Designing a three-helix minibinder against a TRAPPC2-like protein

The target is a trafficking protein particle complex subunit 2-like protein from the Chlorella clade, and the chain used here may be only one domain of it. Proteins of this family belong to the TRAPP complexes, which help direct vesicle traffic inside cells.

Target sequence: MIVAAAVIAPNNSPLYLSTFGGEDDSARLSTLVHCSLDVVEEKVAAGLRGTAPGDGPDAYLGLLSAEDELKVFGFVTNTRVKLVAVVDDPVVKDDEMRAIFRRMHAAFVDAVSNPFYQQGAPLVSPRFDASIRTIATSLGAS

The binder is a 78-residue minibinder built from three helices.

Starting design: SEEEEEEIRRILRRLRELLDRNGDPRSIYEELNELFREFRRMVRRMRRRGESFLYDPEILRAFIILYQLQMEVWRRLQ

This is the structural model for those sequences.
């Protein structure tokens, strides 16, 4: 189950961060996302050297961090926007997470294509939030 | 640990100083990002020692305050 999702600007400012657990988990999940960003930057640097190429400039980064029963996965766009998902599922596979990030990325592109969206601003979009929540509930459903 | 508690207090003190300043929001935002980097370095050192931040209320509170200020400062930049 995806319990948190985030969109993070290249300068590590959060553009979107939602948790899907109770309020008691929100601080833990948010902190976990933020503290995984150093791993994103490390993997991006390695990918620029061609050590883990994707199909193009966008790249699935895989597992960033694991703590307790939580796993943090990452994806970076060609514009260095970071997509992050926290999963509470011990058996999640990379192919499942790749599909999740492709859908998150498509939703992000749709949201930032809005002519009223200012580049680099927080994503305050009920449509985007609804899309992410639908994606988060789809893990393991197929 | 007592080292992380002292680092949290230092981060919160600098955060308080940023809250009281009526400077350029862009400059405040950049200093805030530096505090986030310091926060991440602290957590990374904890992880190397096998310590977890997930159940440390001081660390979680420090992050929430940093995050709330970042959203506030960003609103001023619009």
């Amino acid at each position: 189950m995806i319990v948190a999702a985030a969109v993070i600007a290249p300068n590590n400012s959060p553009l979107y961060l939602s948790t899907f657990g109770g309020e008691d988990d929100s601080a833990r999940l948010s902190t976990l996302v933020h503290c995984s960003l150093d791993v994103v930057e490390e993997k991006v640097a390695a990918g620029l050297r061609g050590t883990a190429p994707g199909d193009g400039p966008d790249a699935y980064l895989g597992l960033l961090s694991a703590e307790d029963e939580l796993k943090v996965f990452g994806f970076v766009t060609n514009t260095r926007v970071k997509l992050v998902a926290v999963v509470d599922d011990p058996v999640v596979k990379d192919d499942e997470m790749r599909a999740i990030f492709r859908r998150m990325h498509a939703a992000f592109v749709d949201a930032v294509s809005n002519p009223f969206y200012q580049q680099g601003a927080p994503l305050v979009s009920p449509r985007f939030d609804a899309s992410i929540r639908t994606i988060a509930t789809s893990l393991g459903a197929s | 640990s007592e080292e992380e508690e002292e680092e949290i207090r230092r981060i919160l003190r600098r955060l308080r100083e940023l809250l009281d300043r009526n400077g350029d929001p862009r400059s405040i935002y950049e200093e805030l990002n530096e505090l986030f980097r310091e926060f991440r370095r602290m957590v990374r050192r904890m992880r190397r020692r096998g310590e977890s931040f997930l159940y440390d209320p001081e660390i979680l509170r420090a992050f929430i305050i940093l995050y709330q200020l970042q959203m506030e400062v960003w609103r001023r930049l619009q």

In its modelled pose, the starting design contacts the target through helix 2, helix 3 and the loop between them. From helix 2, F39 and V43 rest against the target's C35, while R40 and R44 form salt bridges with the target's D38, and R47 forms one with its E67. In the loop, F53 sits against T31, L32 and C35 of the target, with L54 and Y55 beside it near R28 and D68. Helix 3 adds L60, F63 and I64 over the target helix that carries A27 to H34, then Y67, Q70, M71 and W74 along the target loops around S13, P14 and P122.

Each variant below is made from the best design so far, called the reference, and replaces it only if it is predicted to be better. Both the structures and the verdicts on binding are computed; nothing here has been measured in a laboratory.

1. The first substitution is F53I, in the loop between helices 2 and 3. F53 lies against the target's T31, L32 and C35. Predicted binding is sharply reduced, and the reference stays as it was. The model no longer places the binder with any certainty, so there are no new contacts to read. Isoleucine is greasy too, but it is smaller and has no aromatic ring, which probably leaves this patch poorly filled.

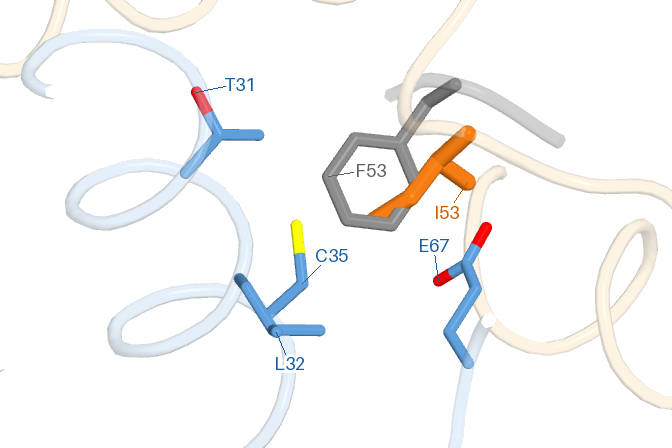
The F53I substitution, with the old side chain in gray, the new one in orange and the target's T31, L32, C35 and E67 in blue. Throughout, dashed lines are the polar contacts of just the one model drawn; only those that persist from model to model count as bonds in the text.

2. Next comes F36L, on helix 2, where F36 rests against the target's H34. This one is predicted to strengthen binding by a large margin, and the variant becomes the new reference. L36 still sits against H34. Elsewhere, the binder's W74 now touches S13 and hydrogen-bonds to the backbone of G120, and M71 moves from P122 to P14, while R47 loses its hydrogen bond to the backbone of C35. Leucine's smaller, ringless side chain may simply suit this spot better, though the contacts do not account for so large a gain.

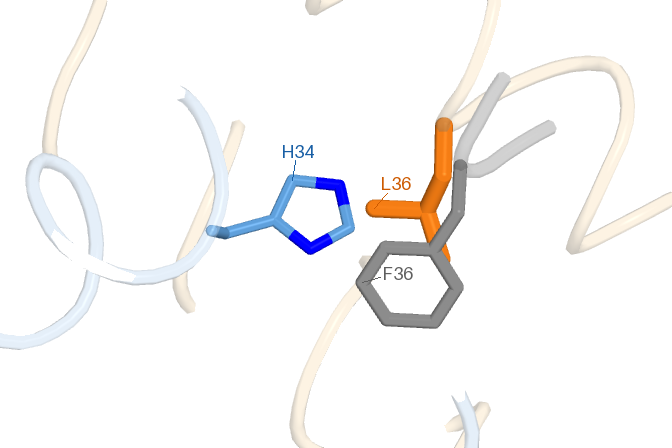
The F36L substitution beside the target's H34.

3. Four substitutions arrive together: R47V + Y55L + L60F + Q70W. In the reference, R47 holds a salt bridge with the target's E67. Y55 leans on R28 and hydrogen-bonds to D68, L60 covers A27, R28 and T31, and Q70 only grazes N12, S13 and P14. Predicted affinity falls steeply, the pose is lost, and the reference is kept. Valine and leucine cannot replace the charge at 47 or the hydrogen bond at 55, which is a likely part of the trouble, but four changes at once leave the blame unassigned.

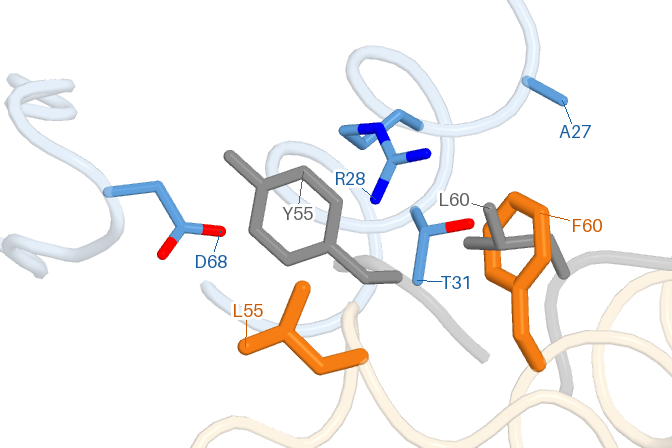
The L60F and Y55L substitutions, with the target's A27, R28, T31 and D68.

4. The next variant is Y29L + F63Q + W74Q + Q78H. Y29 hydrogen-bonds to the target's S13, F63 sits against S30, T31 and H34, W74 touches S13 and bonds to the backbone of G120, and Q78 lies against A121. The predicted effect is strongly negative, so nothing is carried forward. No dependable placement emerges for the new side chains. Putting polar glutamine where F63 made greasy contact probably hurts, though the variant cannot separate that from the other three changes.

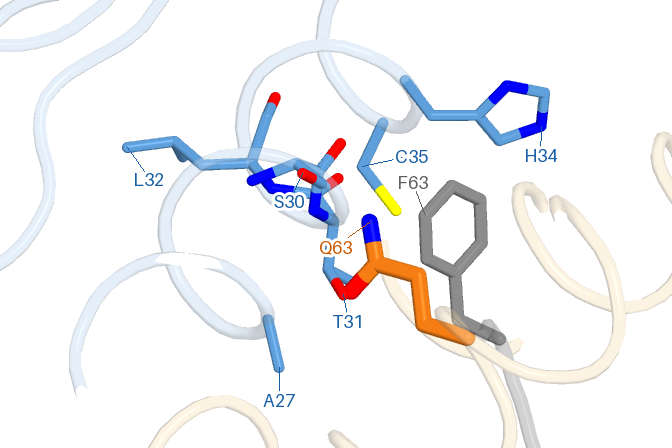
The F63Q substitution, the variant laid onto the earlier design's pose, with the target's A27, S30, T31, L32, H34 and C35.

5. F39K + F53Y + L60F + Y67F follows. F39 rests on the target's T31 and C35, F53 on T31 and L32, L60 on A27, R28 and T31, and Y67 on P14. This combination is expected to hurt badly, and the reference does not change. Once more the model gives no firm pose. The most drastic change in character is F39K, which sets a charged lysine where an aromatic ring met T31 and C35. It is a reasonable suspect, not a proven one.

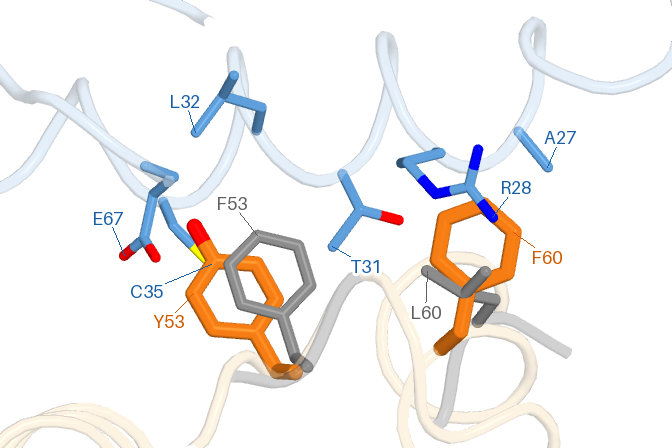
The F53Y and L60F substitutions, with the target's A27, R28, T31, L32, C35 and E67.

6. Now a single change in the loop, Y55R. Y55 sits against the target's R28 and hydrogen-bonds to D68. Predicted binding is reduced, plainly but not drastically, and the reference is retained. R55 trades the hydrogen bond for a salt bridge with D68 and gives up the contact with R28. Nearby, R47 hydrogen-bonds to the backbone of C35 and F53 touches E67. The new arginine has the same charge as the target's R28, which may offset part of what it gains from D68.

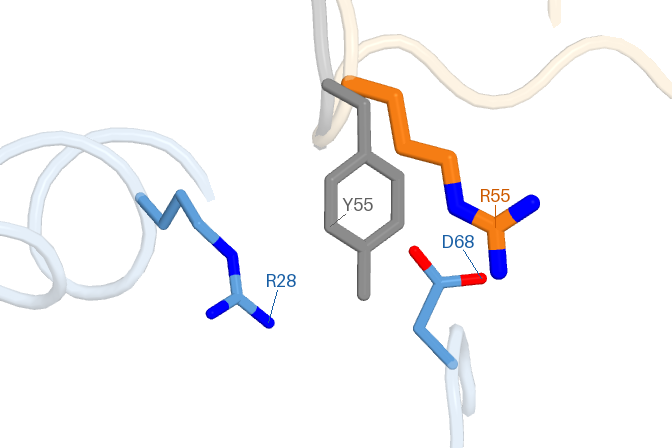
The Y55R substitution, with the target's R28 and D68.

7. S52N changes another loop residue. S52 hydrogen-bonds to the target's E67. Predicted affinity is essentially unchanged, and the reference stays. N52 hydrogen-bonds to D68 instead, while its neighbour L54 no longer touches D68. Serine and asparagine are both small, polar and uncharged, so exchanging one acidic partner for another plausibly comes out even.

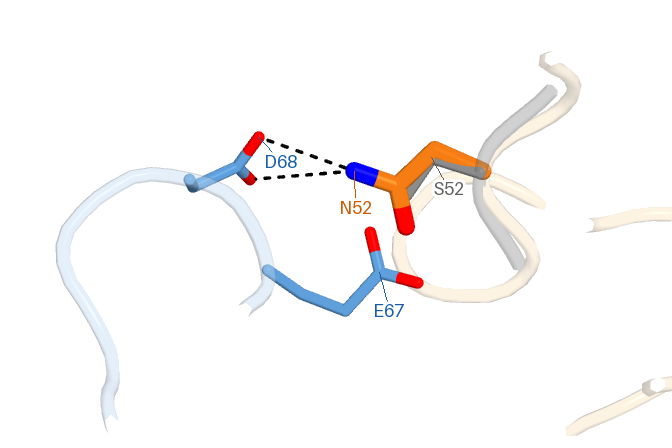
The S52N substitution, with the target's E67 and D68.

8. W74M is on helix 3, near the end of the chain. W74 touches the target's S13 and hydrogen-bonds to the backbone of G120. The substitution is predicted to strengthen binding clearly, and it is carried into the new reference. M74 reaches S13, P14 and P122 but loses the bond to G120. Y29 now also contacts N11 and S13, and Q70 hydrogen-bonds to S13. A likely reason is that methionine, slimmer and more flexible than tryptophan, adapts better to this proline-bearing surface.

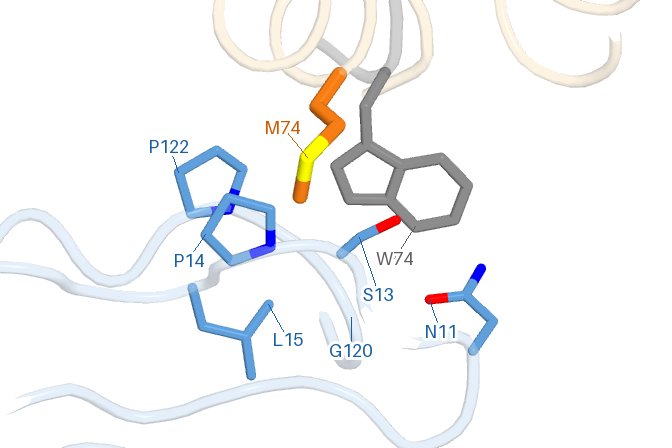
The W74M substitution, with the target's N11, S13, P14, L15, G120 and P122.

9. L54V trims a loop residue. L54 lies against the target's R28 and E67, and its backbone hydrogen-bonds to R28. Predicted binding drops sharply, and the reference is unchanged. The model finds no settled arrangement for V54. Valine is just as greasy but shorter, so it probably fills less of the space that leucine occupied.

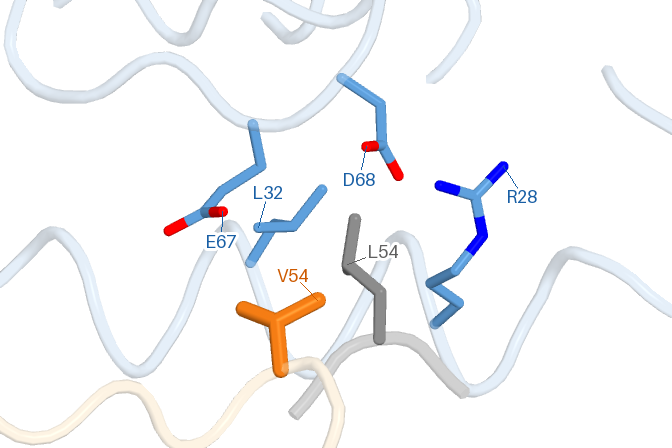
The L54V substitution, with the target's R28, L32, E67 and D68.

10. Another group of four: F39I + R40H + S52R + M74L. F39 rests against the target's T31 and C35. R40 hydrogen-bonds to H34 and forms a salt bridge with D38, S52 lies only at the edge of E67, and M74 covers S13, P14 and P122. The variant is predicted to weaken binding severely, and it is dropped. Its pose is unreliable, so no replacement contacts can be named. Histidine carries a positive charge less dependably than arginine, which may weaken the pairing with D38, but the other three changes could matter as much.

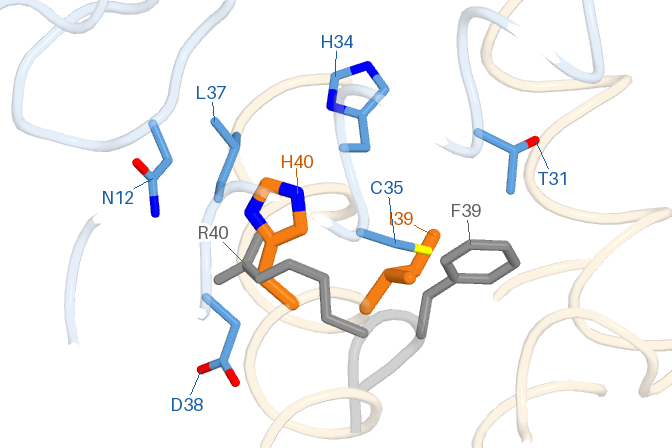
The R40H and F39I substitutions, with the target's N12, T31, H34, C35, L37 and D38.

11. R13E reverses a charge on helix 1, at a residue with no steady contact with the target. The predicted outcome is about the same as before, and the reference is kept. E13 makes no steady contact either. That fits a position too far from the target for its charge to count for much.

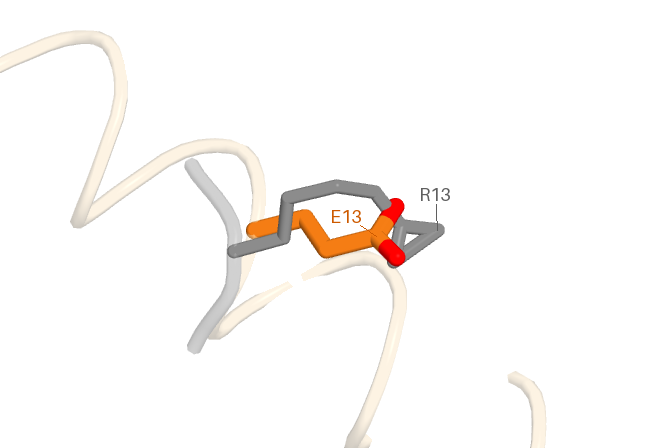
The R13E substitution, with no target residue close enough to be drawn.

12. R40N tests helix 2 with one change. R40 hydrogen-bonds to the target's H34, lies against H34 and D38, and forms a salt bridge with D38. Predicted affinity falls a long way, and the reference holds. N40 has no trustworthy placement. Asparagine is shorter and uncharged, so it cannot form the salt bridge with D38, and that loss is the likeliest cause.

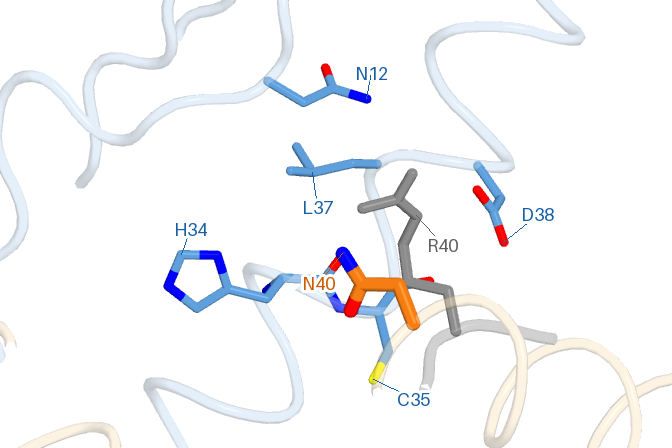
The R40N substitution, with the target's N12, H34, C35, L37 and D38.

13. L36I returns to the helix 2 position facing the target's H34, where L36 now sits. The predicted effect is strongly negative, and leucine stays in the reference. With I36 the model does not commit to a pose. The two side chains match in size and greasiness and differ only in where they branch, so shape is the probable issue. The lost contact by itself hardly explains so large a fall.

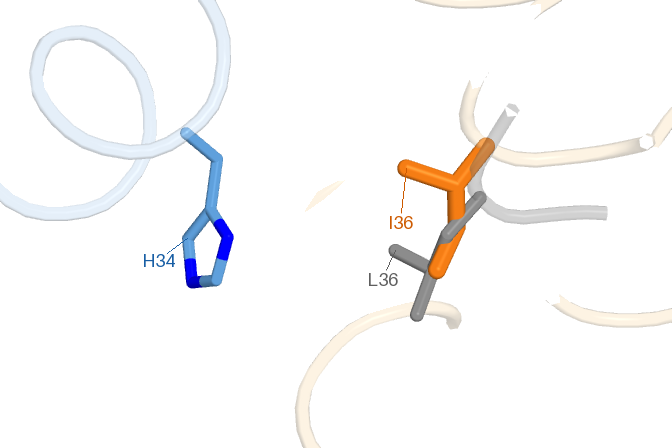
The L36I substitution beside the target's H34.

14. F63Y adds a single hydroxyl group on helix 3. F63 rests against the target's S30, T31 and H34. This is expected to hurt a great deal, and the reference remains. No clear binding arrangement survives. The ring is kept, so the added bulk or polarity of the hydroxyl is the natural suspect.

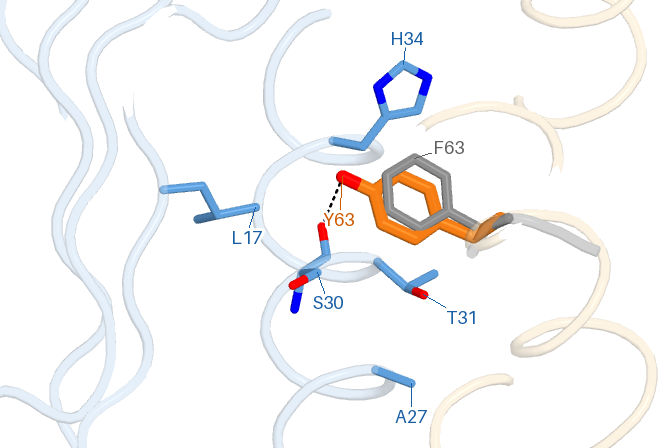
The F63Y substitution, with the target's L17, A27, S30, T31 and H34.

15. F39Y + F63A + Y67L + M71F changes four contact residues. F39 touches the target's T31 and C35, F63 touches S30, T31 and H34, Y67 touches P14, and M71 touches P14 and P122. Predicted binding is far weaker, and the reference stands. This time the contacts can be read. Y39 keeps both of its partners, A63 keeps only T31, L67 shifts to H34, and F71 keeps only P122. The hydrogen bond from Q70 to S13 also disappears. Alanine is much smaller than phenylalanine, which fits the thinner contact at 63, but no one change can be singled out.

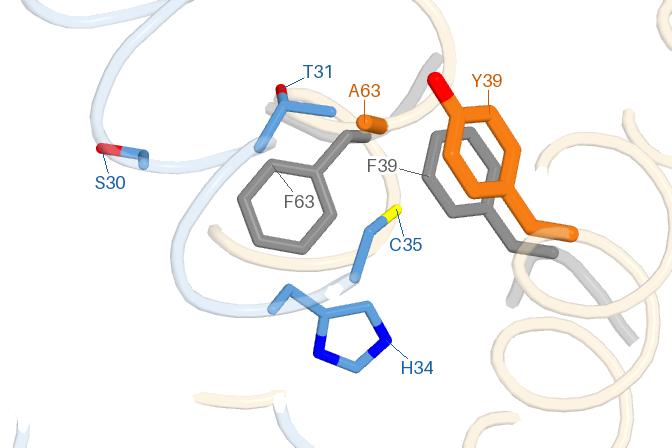
The F39Y and F63A substitutions, with the target's S30, T31, H34 and C35.

16. L60Y enlarges a helix 3 residue that lies against the target's A27, R28 and T31. Predicted affinity collapses, and the substitution is not kept. The modelled complex loses its definite pose. Tyrosine is bulkier than leucine and carries a polar hydroxyl, so it probably does not fit the space leucine fills here.

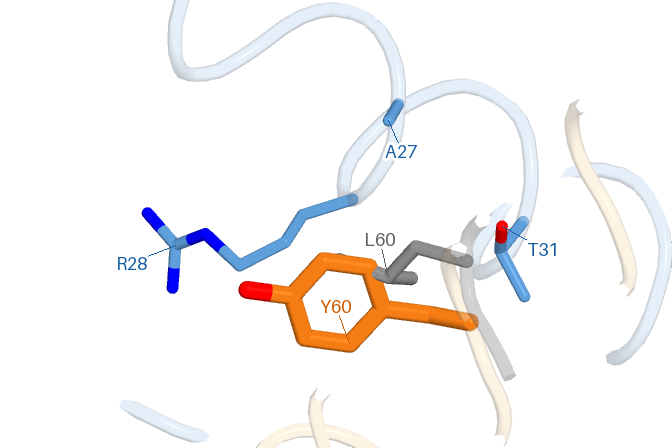
The L60Y substitution, with the target's A27, R28 and T31.

17. E34R + S52N + F53Y + Y55R combines a helix 2 change with three in the loop. E34 has no steady target contact, and S52 only brushes E67. F53 sits against T31 and L32, and Y55 touches R28 and hydrogen-bonds to D68. Predicted binding is improved, plainly, and all four substitutions enter the new reference. N52 hydrogen-bonds to D68, R55 forms a salt bridge with D68, and Y53 rests on T31 and C35, while R34 still makes no steady contact. L54 gains L32, but R47 loses a hydrogen bond to S65 and L60 loses A27. Two polar or charged side chains meeting the acidic D68 may help. Still, S52N alone was neutral and Y55R alone was unfavorable in an earlier reference, so the gain belongs to the set.

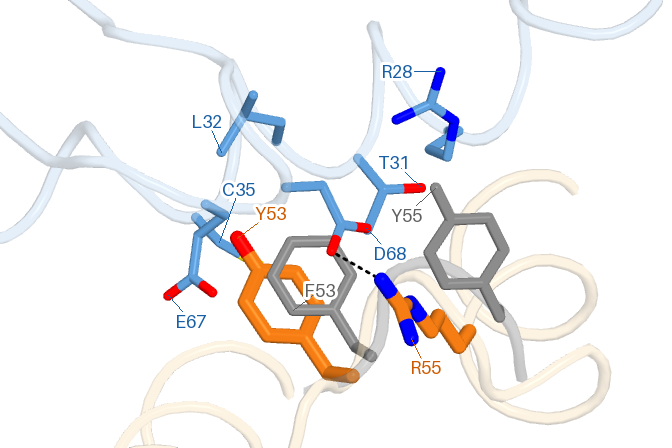
The F53Y and Y55R substitutions, with the target's R28, T31, L32, C35, E67 and D68.

18. Y53S strips the ring from the loop position where Y53 rests on the target's T31 and C35. Predicted binding is drastically reduced, and tyrosine stays. S53 has no dependable pose. Serine is small and polar, so it most likely cannot supply the broad contact that an aromatic ring gives.

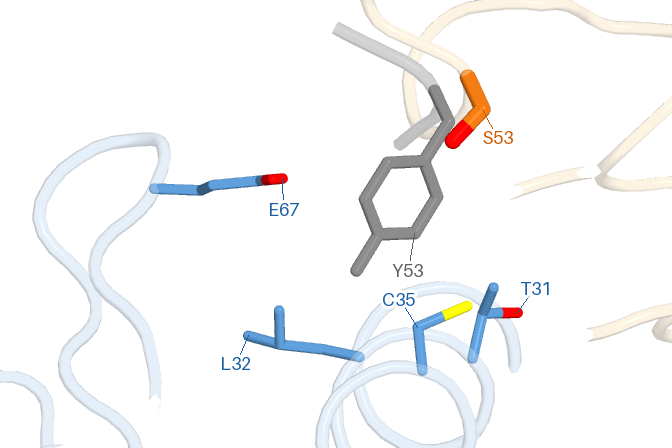
The Y53S substitution, with the target's T31, L32, C35 and E67.

The best design overall is therefore the reference set by E34R + S52N + F53Y + Y55R, which also carries F36L and W74M. It is predicted to bind far better than the starting design.

Final design: SEEEEEEIRRILRRLRELLDRNGDPRSIYEELNRLLREFRRMVRRMRRRGENYLRDPEILRAFIILYQLQMEVMRRLQ

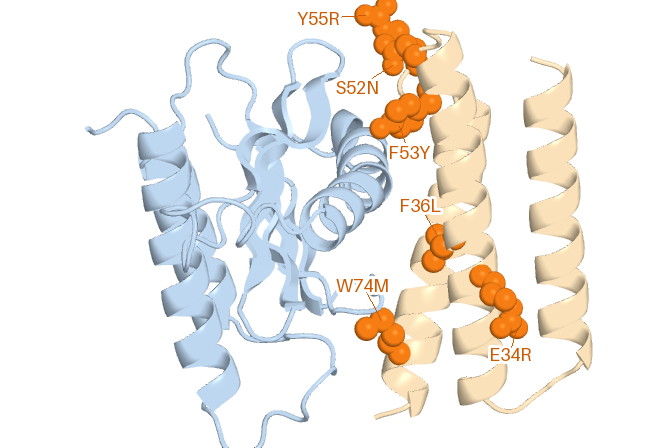
The whole final complex, with the target in pale blue, the binder in pale orange and the side chains that differ from the start shown as orange spheres.

What does this target want from a binder? The predictions favor a greasy, closely matched surface over the target helix from A27 to C35, framed by charged partners. Binder position 53 needs an aromatic side chain: phenylalanine and tyrosine both appear in well-predicted designs, while isoleucine and serine each fail alone. Positions 36, 54 and 60 favor leucine. Isoleucine or phenylalanine at 36, valine at 54 and tyrosine at 60 are all predicted to be worse. Position 63 favors phenylalanine, and even the small step to tyrosine is costly.

Charge matters at the edges. Position 40 needs arginine facing the target's D38, since asparagine alone is predicted to fail. R44 and R47 also pair with acidic target residues, D38 and E67, and are sensible to keep, although R44 was never varied and R47 only within a group. Near D68, position 52 tolerates serine or asparagine. Arginine at 55 does well only in company, so it is best not treated as a gain in its own right.

Along the target loops with S13, P14 and P122, methionine at 74 is favored over tryptophan. Positions 29, 39, 67, 70 and 71 all make contacts worth preserving, but they were changed only in groups, so their individual needs remain open. Position 13, away from the interface, appears free to vary.

The things to avoid are swaps that look conservative but alter the size or shape of a buried greasy side chain, and the loss of the positive charge facing D38.